Nanobody variants against an Arthrobacter RimI-like enzyme

The target is the ribosomal protein S18 acetylase RimI-like enzyme from Arthrobacter.

Target sequence: MERALRLRTPEDRDSGFLLDLFTSAAPGREFLPTSLLEMQQRAQHQQWSELWGGSGNVIVEFDGVPAGRIWTAWGTRDIRLVDIALLPAFRGAGLGGRLLGSICEAADIAGLDVRLAVARDNTGALALYQRSGFVAEEAGAVFLSLRRWHESTSAQAHRTS

Starting nanobody, numbered sequentially along the chain: QVQLVETGGGLVQAGGSLRLSCAASGSISSIYSMGWFRQAPGKEREFVATISRSGDLVYYADSVKGRFTISRDNGKNMVYLQMHSLKPEDTAIYYCAAGRRFISREEEDYDYWGQGTQVTVSS

The predicted pose of the binder on its target:
Amino acid sequence: MERALRLRTPEDRDSGFLLDLFTSAAPGREFLPTSLLEMQQRAQHQQWSELWGGSGNVIVEFDGVPAGRIWTAWGTRDIRLVDIALLPAFRGAGLGGRLLGSICEAADIAGLDVRLAVARDNTGALALYQRSGFVAEEAGAVFLSLRRWHESTSAQAHRTS
Amino acid sequence: QVQLVETGGGLVQAGGSLRLSCAASGSISSIYSMGWFRQAPGKEREFVATISRSGDLVYYADSVKGRFTISRDNGKNMVYLQMHSLKPEDTAIYYCAAGRRFISREEEDYDYWGQGTQVTVSS
Repeated sequence: MERALRLRTPEDRDSGFLLDLFTSAAPGREFLPTSLLEMQQRAQHQQWSELWGGSGNVIVEFDGVPAGRIWTAWGTRDIRLVDIALLPAFRGAGLGGRLLGSICEAADIAGLDVRLAVARDNTGALALYQRSGFVAEEAGAVFLSLRRWHESTSAQAHRTS
Repeated sequence: QVQLVETGGGLVQAGGSLRLSCAASGSISSIYSMGWFRQAPGKEREFVATISRSGDLVYYADSVKGRFTISRDNGKNMVYLQMHSLKPEDTAIYYCAAGRRFISREEEDYDYWGQGTQVTVSS
């Protein structure tokens, strides 16, 4: 019995939530001064907006409560998964997999691969991506570039029927 | 090539309810997202709601949140918009839309469109 996840456009009132999400997204950030966290979160947001555009950045709500954020950018050759993040209280119940699975299903229908970057020390996210069919494409010192090859709609139709 | 046909529009008093239906046919295996947009006289077409293929993700415009519910029946290739607490400002032509991409409020992300059904809410 699964409830639908609700998406919505980010608003100014979400600044505290997005800061909490940023802070919880990497180990050790919780020990930094708030002013530094705010500067880093703003810099990341600005960089991602410039690189990928803002239209794919949406808040994820569960039971009316902000739970996370997904940010996708849909190109002609592939989809960039810019971010997928949940607050700690919403982890461990399969929500990340539901969100990623939905993005990957849309990618398959559109005939597009999905690409992302993940910190090498983010073992939980890496495990999720590997279970979802992502493979390393390029290994940097800090980040891995991962790619998931799309599946044809005909293959998906046969598998589900 | 996907065809979308809306039904369920009509005249209703403020505070009333209507249920819109959208039947999809054709190459429906190529559809991920389905949703509703509306256009009031003299205004730009605006996003109302959209739903993922499985029904697991929904996305509502702020103006309809809590009053409208989108749902999907893949066995019948139908999408529904249940509208409650209707207001005169909900008066518009409602269009069903479908696309291959992830659910979105942007109309350019939808490849297929119905011809629309009129909803009129009187005071």

All structures here are computer models of the binder with its target, and all binding outcomes are predictions from them, not measurements.

Variant 1. The change is F102Y in the binder's CDR3, where phenylalanine sits among target L7, I70, W74, S102, I103 and A106. For binding to the target, F102Y is predicted to be very harmful. The variant has no reliable binding orientation, so there are no new contacts to read. The pocket is largely hydrophobic, and my guess is that a hydroxyl at the tip of the ring gets buried without a suitable partner.

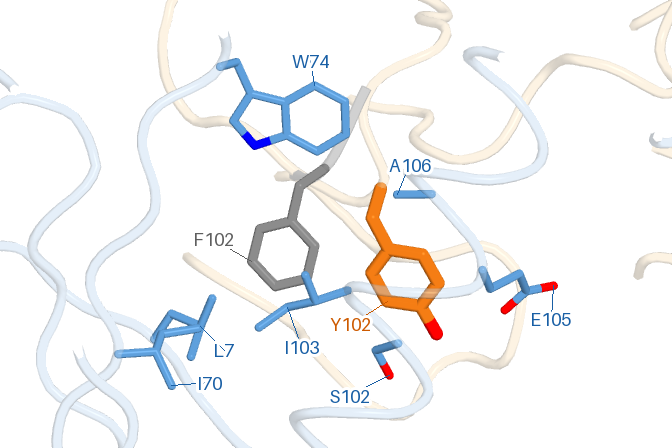
F102Y overlaid on the parent's pose near target L7, I70, W74 and I103, with the old side chain gray, the new one orange and target residues blue. In every panel, a dashed line is a polar contact in that particular model; the description keeps to bonds found in a majority of the models.

Variant 2. Y32L changes a CDR1 tyrosine that hydrogen bonds to the backbone of target S102 and lies against S102, E105, A106 and I109. In the model, Y32L seems to diminish affinity sharply. No dependable placement of the binder emerges. Leucine is shorter and has neither ring nor hydroxyl, so it probably cannot cover this stretch of helix as tyrosine does. The parent sequence keeps Y32.

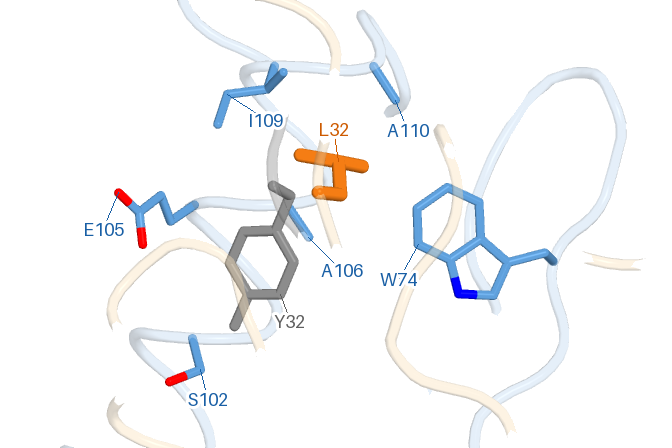
Y32L beside target S102, E105, A106 and I109.

Variant 3. Next door in CDR1, I31L replaces an isoleucine that only grazes target I109. On this prediction, I31L would make binding much weaker. The complex is too uncertain to interpret, and such a marginal contact does not explain the loss. The beta-branched isoleucine may help hold CDR1 in shape, but that is speculation. I31 stays.

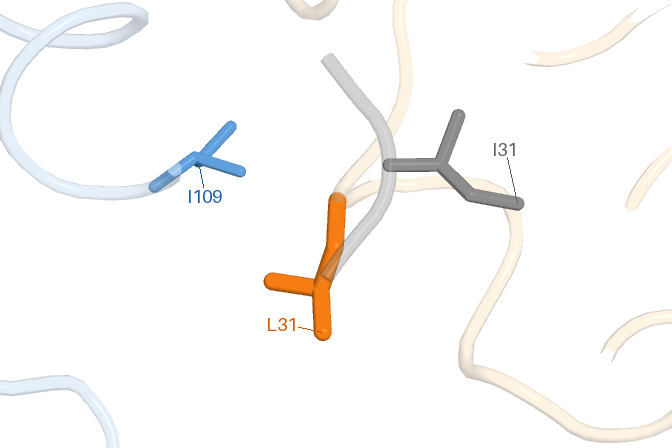
I31L next to target I109.

Variant 4. Y59R is in CDR2, where the tyrosine rests against target L7, R8 and V58 and hydrogen bonds to T9. If the binder is edited by Y59R, it is expected to bind the target more strongly. Arginine keeps the L7 contact and the bond to T9 but gives up R8 and V58, while binder R105 loses its own hydrogen bond to T9. With contacts only being lost, the interface offers no clear reason for the gain. This variant becomes the parent sequence.

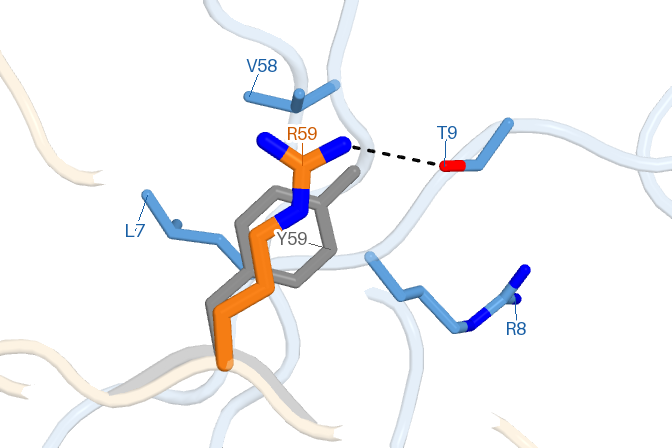
Y59R with target L7, R8, T9 and V58.

Variant 5. Two changes come together, R53Y in CDR2 and R105N in CDR3. In the parent sequence, binder R53 leans on target E105 and binder R105 just brushes target T9. Predicted status of the pair: affinity greatly diminished versus the parent sequence. Y53 still meets E105 and N105 forms a hydrogen bond to T9, so the contacts do not account for the drop. Removing a positive charge beside the acidic E105 could matter, but the two changes cannot be separated. Neither is kept.

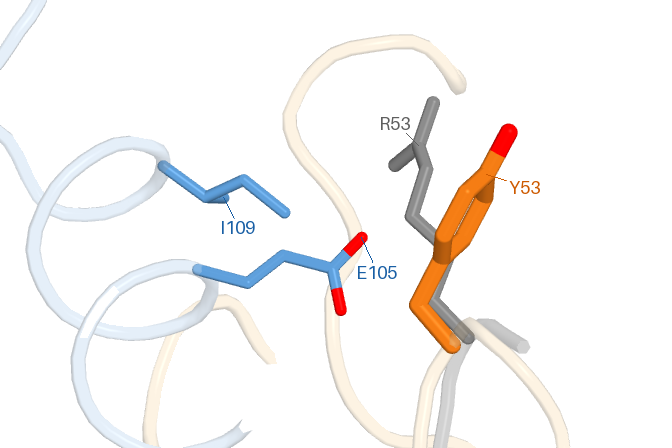
R53Y, one of the two changes, near target E105 and I109.

Variant 6. V58I adds one carbon to a binder CDR2 valine that contacts target A4 and R6 and makes backbone-to-backbone hydrogen bonds with L5 and L7. For modelled binding to the target, V58I is severely harmful. The variant does not settle into a trustworthy complex. Those backbone bonds resemble the pairing of two beta strands, which needs close alignment, and even a little extra bulk may disturb it. The valine stays.

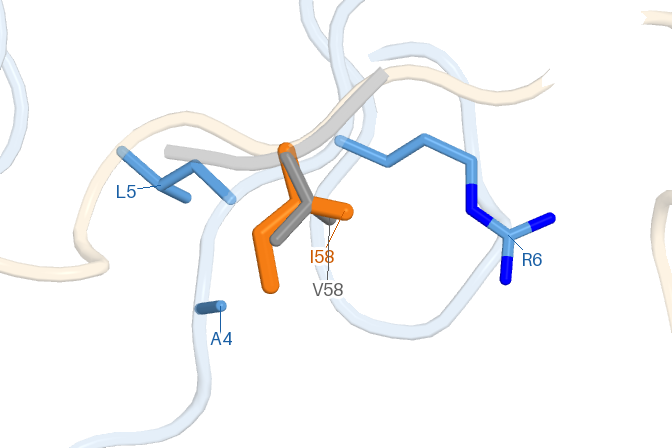
Binder V58I overlaid on the parent's pose, alongside target A4, L5 and R6.

Variant 7. I103L and R105P both change CDR3, where binder I103 touches target L7 and binder R105 has only its glancing contact with T9. Together they seem to enhance predicted affinity. L103 keeps the L7 contact, P105 makes no consistent contact with the target, and binder Y32 picks up packing against target S102. Proline might stiffen the loop in a useful shape, or leucine might fit L7 better, but neither can be credited alone. Both go into the parent sequence.

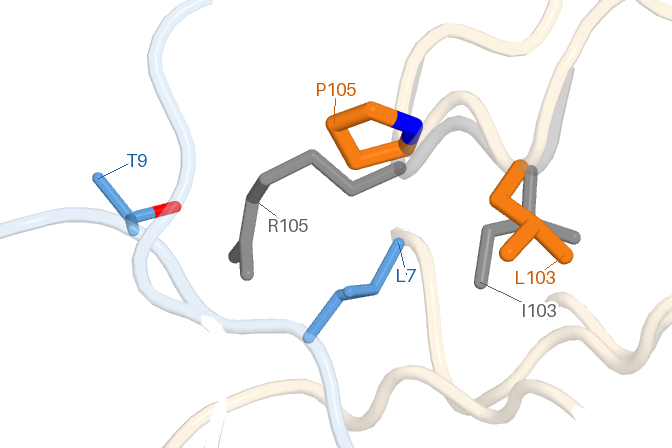
I103L and R105P near target L7 and T9.

Variant 8. R59W returns to the CDR2 position where arginine touches target L7 and hydrogen bonds to T9. On this prediction, R59W would make binding stronger. Tryptophan loses the hydrogen bond but spreads over target L7, R8, T9 and V58. Elsewhere, binder R53 gains contact with target I109 and binder R100 loses its packing against A110. The broad indole ring probably covers this patch well enough to outweigh the lost bond. W59 is carried forward.

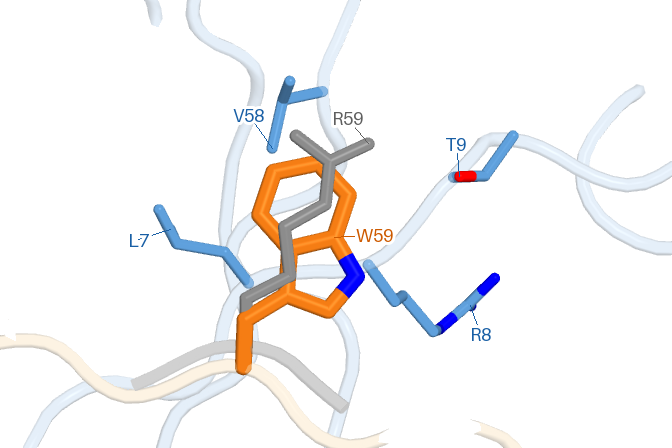
R59W against target L7, R8, T9 and V58.

Variant 9. This one pairs W59Y with F102I. Binder W59 covers target L7, R8, T9 and V58, and binder F102 fills the pocket formed by L7, I70, W74, S102, I103 and A106. With both changes, the binder is predicted to bind much less strongly. Y59 retains L7, R8 and V58 and hydrogen bonds to T9, including its backbone. I102 reaches only target W74 and I103, and binder L57 loses contact with L7. An underfilled pocket is a plausible cause, though this variant alone cannot divide the blame. The parent sequence is unchanged.

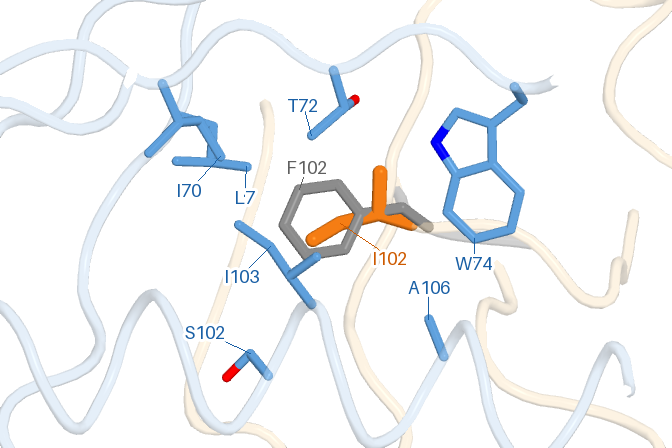
F102I, one of the two changes, among target L7, I70, W74, I103 and A106.

Variant 10. R100S shortens a CDR3 arginine that sits just within reach of target A106, I109 and A110. Predicted status of R100S: affinity roughly retained from the parent sequence. Serine makes similarly faint contacts with those residues and with W74. The position appears peripheral, with little need for either length or charge. As there is no gain, the parent sequence keeps R100.

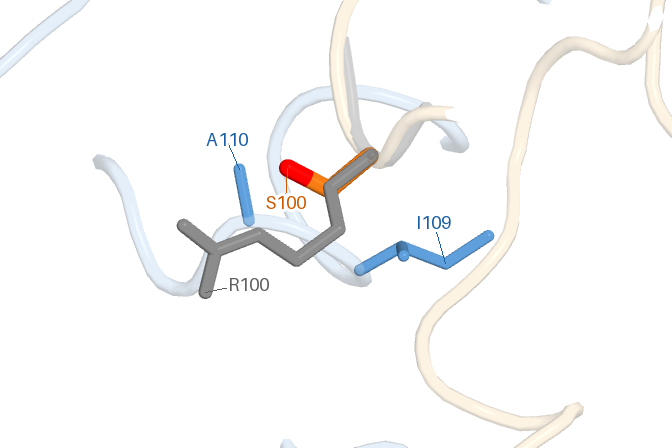
R100S near target I109 and A110.

Variant 11. F102M puts a flexible side chain where the binder's phenylalanine meets target L7, I70, W74, S102, I103 and A106. For binding to the target, F102M is predicted to be largely inconsequential. Methionine holds on to W74, I103 and A106 while losing the others. An aromatic ring therefore looks optional, and a long, unbranched hydrophobic chain may adapt well enough to the pocket. F102 remains in the parent sequence.

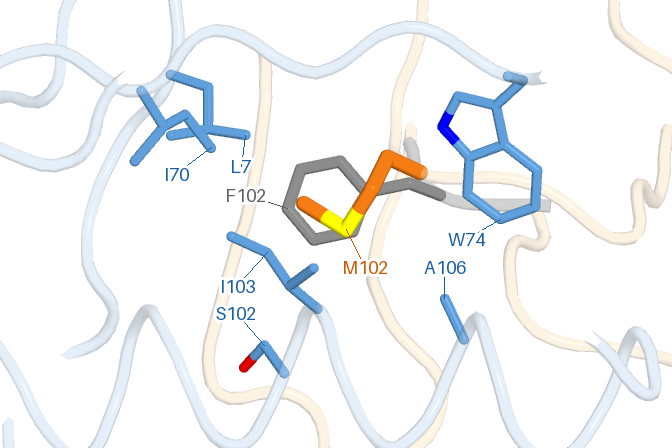
F102M among target L7, I70, W74, I103 and A106.

Variant 12. W59Y is now made alone, replacing the tryptophan that lies across target L7, R8, T9 and V58. In the model, W59Y seems to diminish affinity. Tyrosine contacts L7, R8 and V58 and swaps packing against T9 for a hydrogen bond. Binder R53 loses target I109 and binder L57 loses L7, although binder R100 gains I109. The smaller ring probably supports the surrounding interface less well, so W59 stays. The drop is milder than in variant 9, which suggests that F102I added damage there.

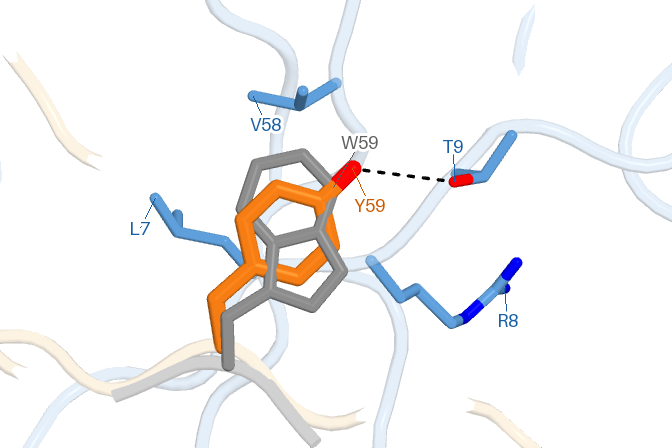
W59Y with target L7, R8, T9 and V58.

Variant 13. F102W enlarges the CDR3 ring that sits among target L7, I70, W74, S102, I103 and A106. On this prediction, F102W would make binding little different. Tryptophan keeps all of those contacts and adds a hydrogen bond to target S102. Binder L57 loses its contact with that serine, and binder R100 gains one with I109. Since a larger ring fits, the trouble with F102Y probably lies in where its hydroxyl points, not in bulk. The parent sequence keeps F102.

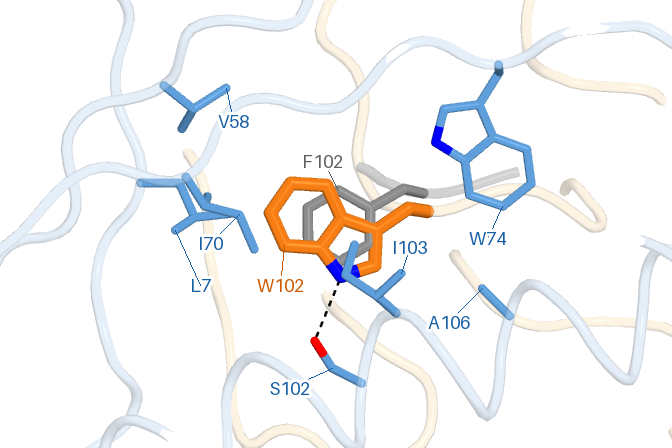
F102W among target L7, I70, W74, S102, I103 and A106.

Variant 14. L57I changes a CDR2 leucine that contacts target L5, L7 and S102. If the binder is edited by L57I, it is expected to bind about as strongly. Isoleucine keeps L5 and L7 but not S102. Binder Y32 also loses its hydrogen bond to the S102 backbone, while binder R100 gains contact with I109. Hydrophobic contact with the target's leucines seems sufficient here, and the Y32 bond may matter less than that ring's packing. L57 stays.

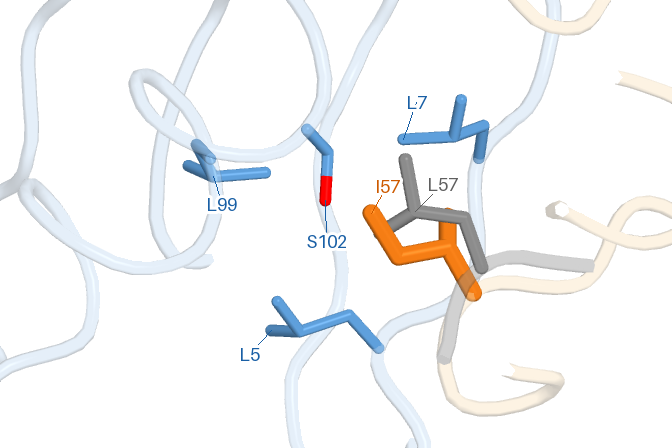
L57I near target L5, L7, L99 and S102.

Variant 15. R101T replaces a CDR3 arginine that lies against target W74. Predicted status of R101T: affinity essentially retained from the parent sequence. Threonine still touches W74, which suggests that this contact needs neither a positive charge nor a long side chain. The change is not carried forward.

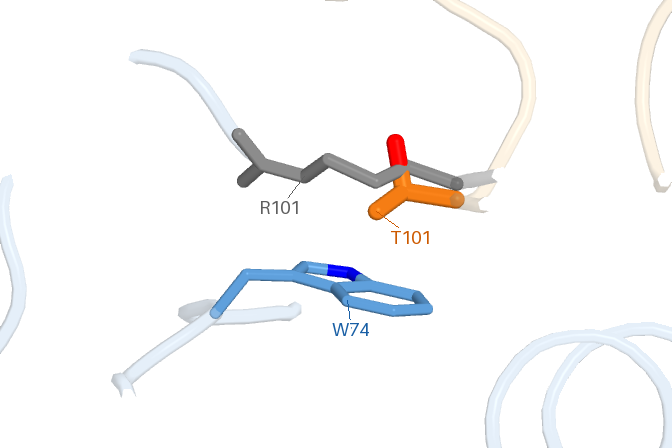
R101T beside target W74.

Variant 16. W59Y is combined with F102V, changing the binder's tryptophan over target L7, R8, T9 and V58 and its phenylalanine in the pocket lined by L7, I70, W74, S102, I103 and A106. For binding to the target, the pair is predicted to be very harmful. Y59 contacts L7, R8 and V58 and hydrogen bonds to T9, while V102 reaches only W74. Binder D56 no longer sits close to the like-charged target E2. The loss exceeds that of W59Y alone, so valine, like isoleucine, probably leaves too much of the pocket empty. Neither change is kept.

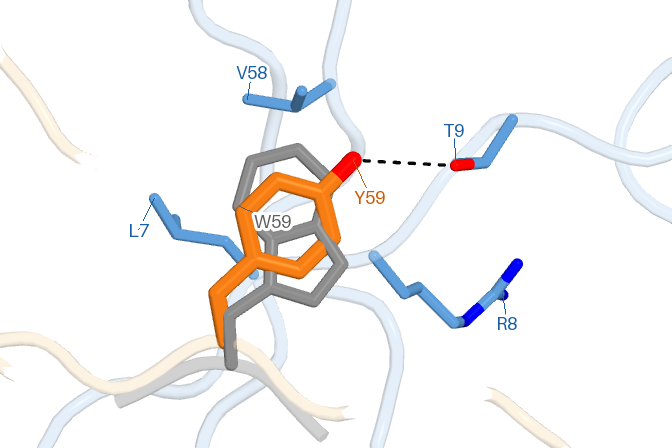
W59Y, one of the two changes, near target L7, R8, T9 and V58.

Variant 17. Y32R in CDR1 comes with D56N in CDR2. Binder Y32 hydrogen bonds to the target S102 backbone and lies along E105, A106 and I109. Binder D56 pairs its backbone with target L5 and forms a salt bridge to R98, though it is also near the acidic E2. Together the changes seem to diminish predicted affinity greatly. No reliable arrangement of the complex is found. Losing the ring would fit the Y32L result, and asparagine cannot form the salt bridge, but either or both could be responsible. The parent sequence stands.

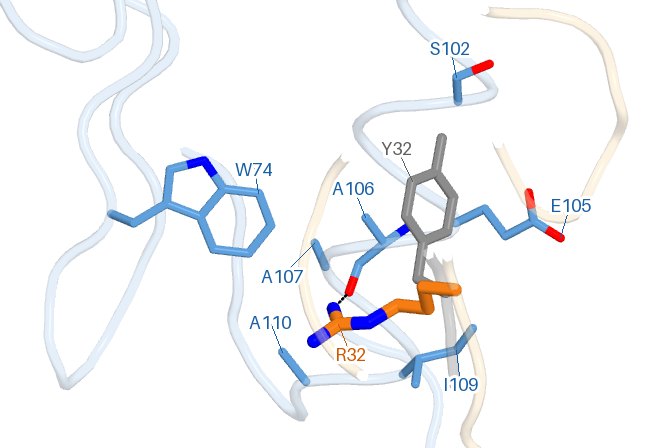
Y32R, one of the two changes, near target S102, E105, A106 and I109.

The best design overall is variant 8, which differs from the start by Y59W, I103L and R105P. It is predicted to bind far better than the starting nanobody, and its interface is modelled with confidence.

Final sequence: QVQLVETGGGLVQAGGSLRLSCAASGSISSIYSMGWFRQAPGKEREFVATISRSGDLVWYADSVKGRFTISRDNGKNMVYLQMHSLKPEDTAIYYCAAGRRFLSPEEEDYDYWGQGTQVTVSS

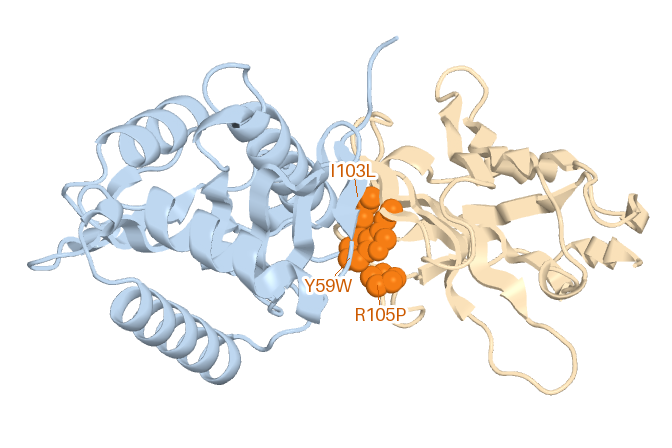
The whole final complex, with the target pale blue, the binder pale orange and the side chains that differ from the start as orange spheres.

The predictions favor a binder that pairs CDR2 with the target strand around L5 and L7 and fills the neighboring hydrophobic pocket from CDR3. In CDR2, they favor valine at 58, leucine or isoleucine at 57, and tryptophan at 59, where it beats both arginine and tyrosine over target L7, R8, T9 and V58. Binder position 102 wants a large or long hydrophobic side chain against target W74 and I103, with phenylalanine, tryptophan and methionine doing about equally well. Tyrosine at binder 32 covers the target helix at E105, A106 and I109. Binder L103 and P105 are favored as a pair, while 100 and 101 each tolerate a small polar residue.

The models argue against tyrosine at binder 102, and probably against isoleucine or valine there too. They also disfavor leucine at 31 or 32 and isoleucine at 58, however conservative some of those swaps look. Binder R53 beside target E105 and binder D56 beside target R98 are prudent to keep, although each is only replaced alongside another change. Extra hydrogen bonds to target T9 or S102 bring no evident predicted benefit, so well-fitted packing looks like the better priority.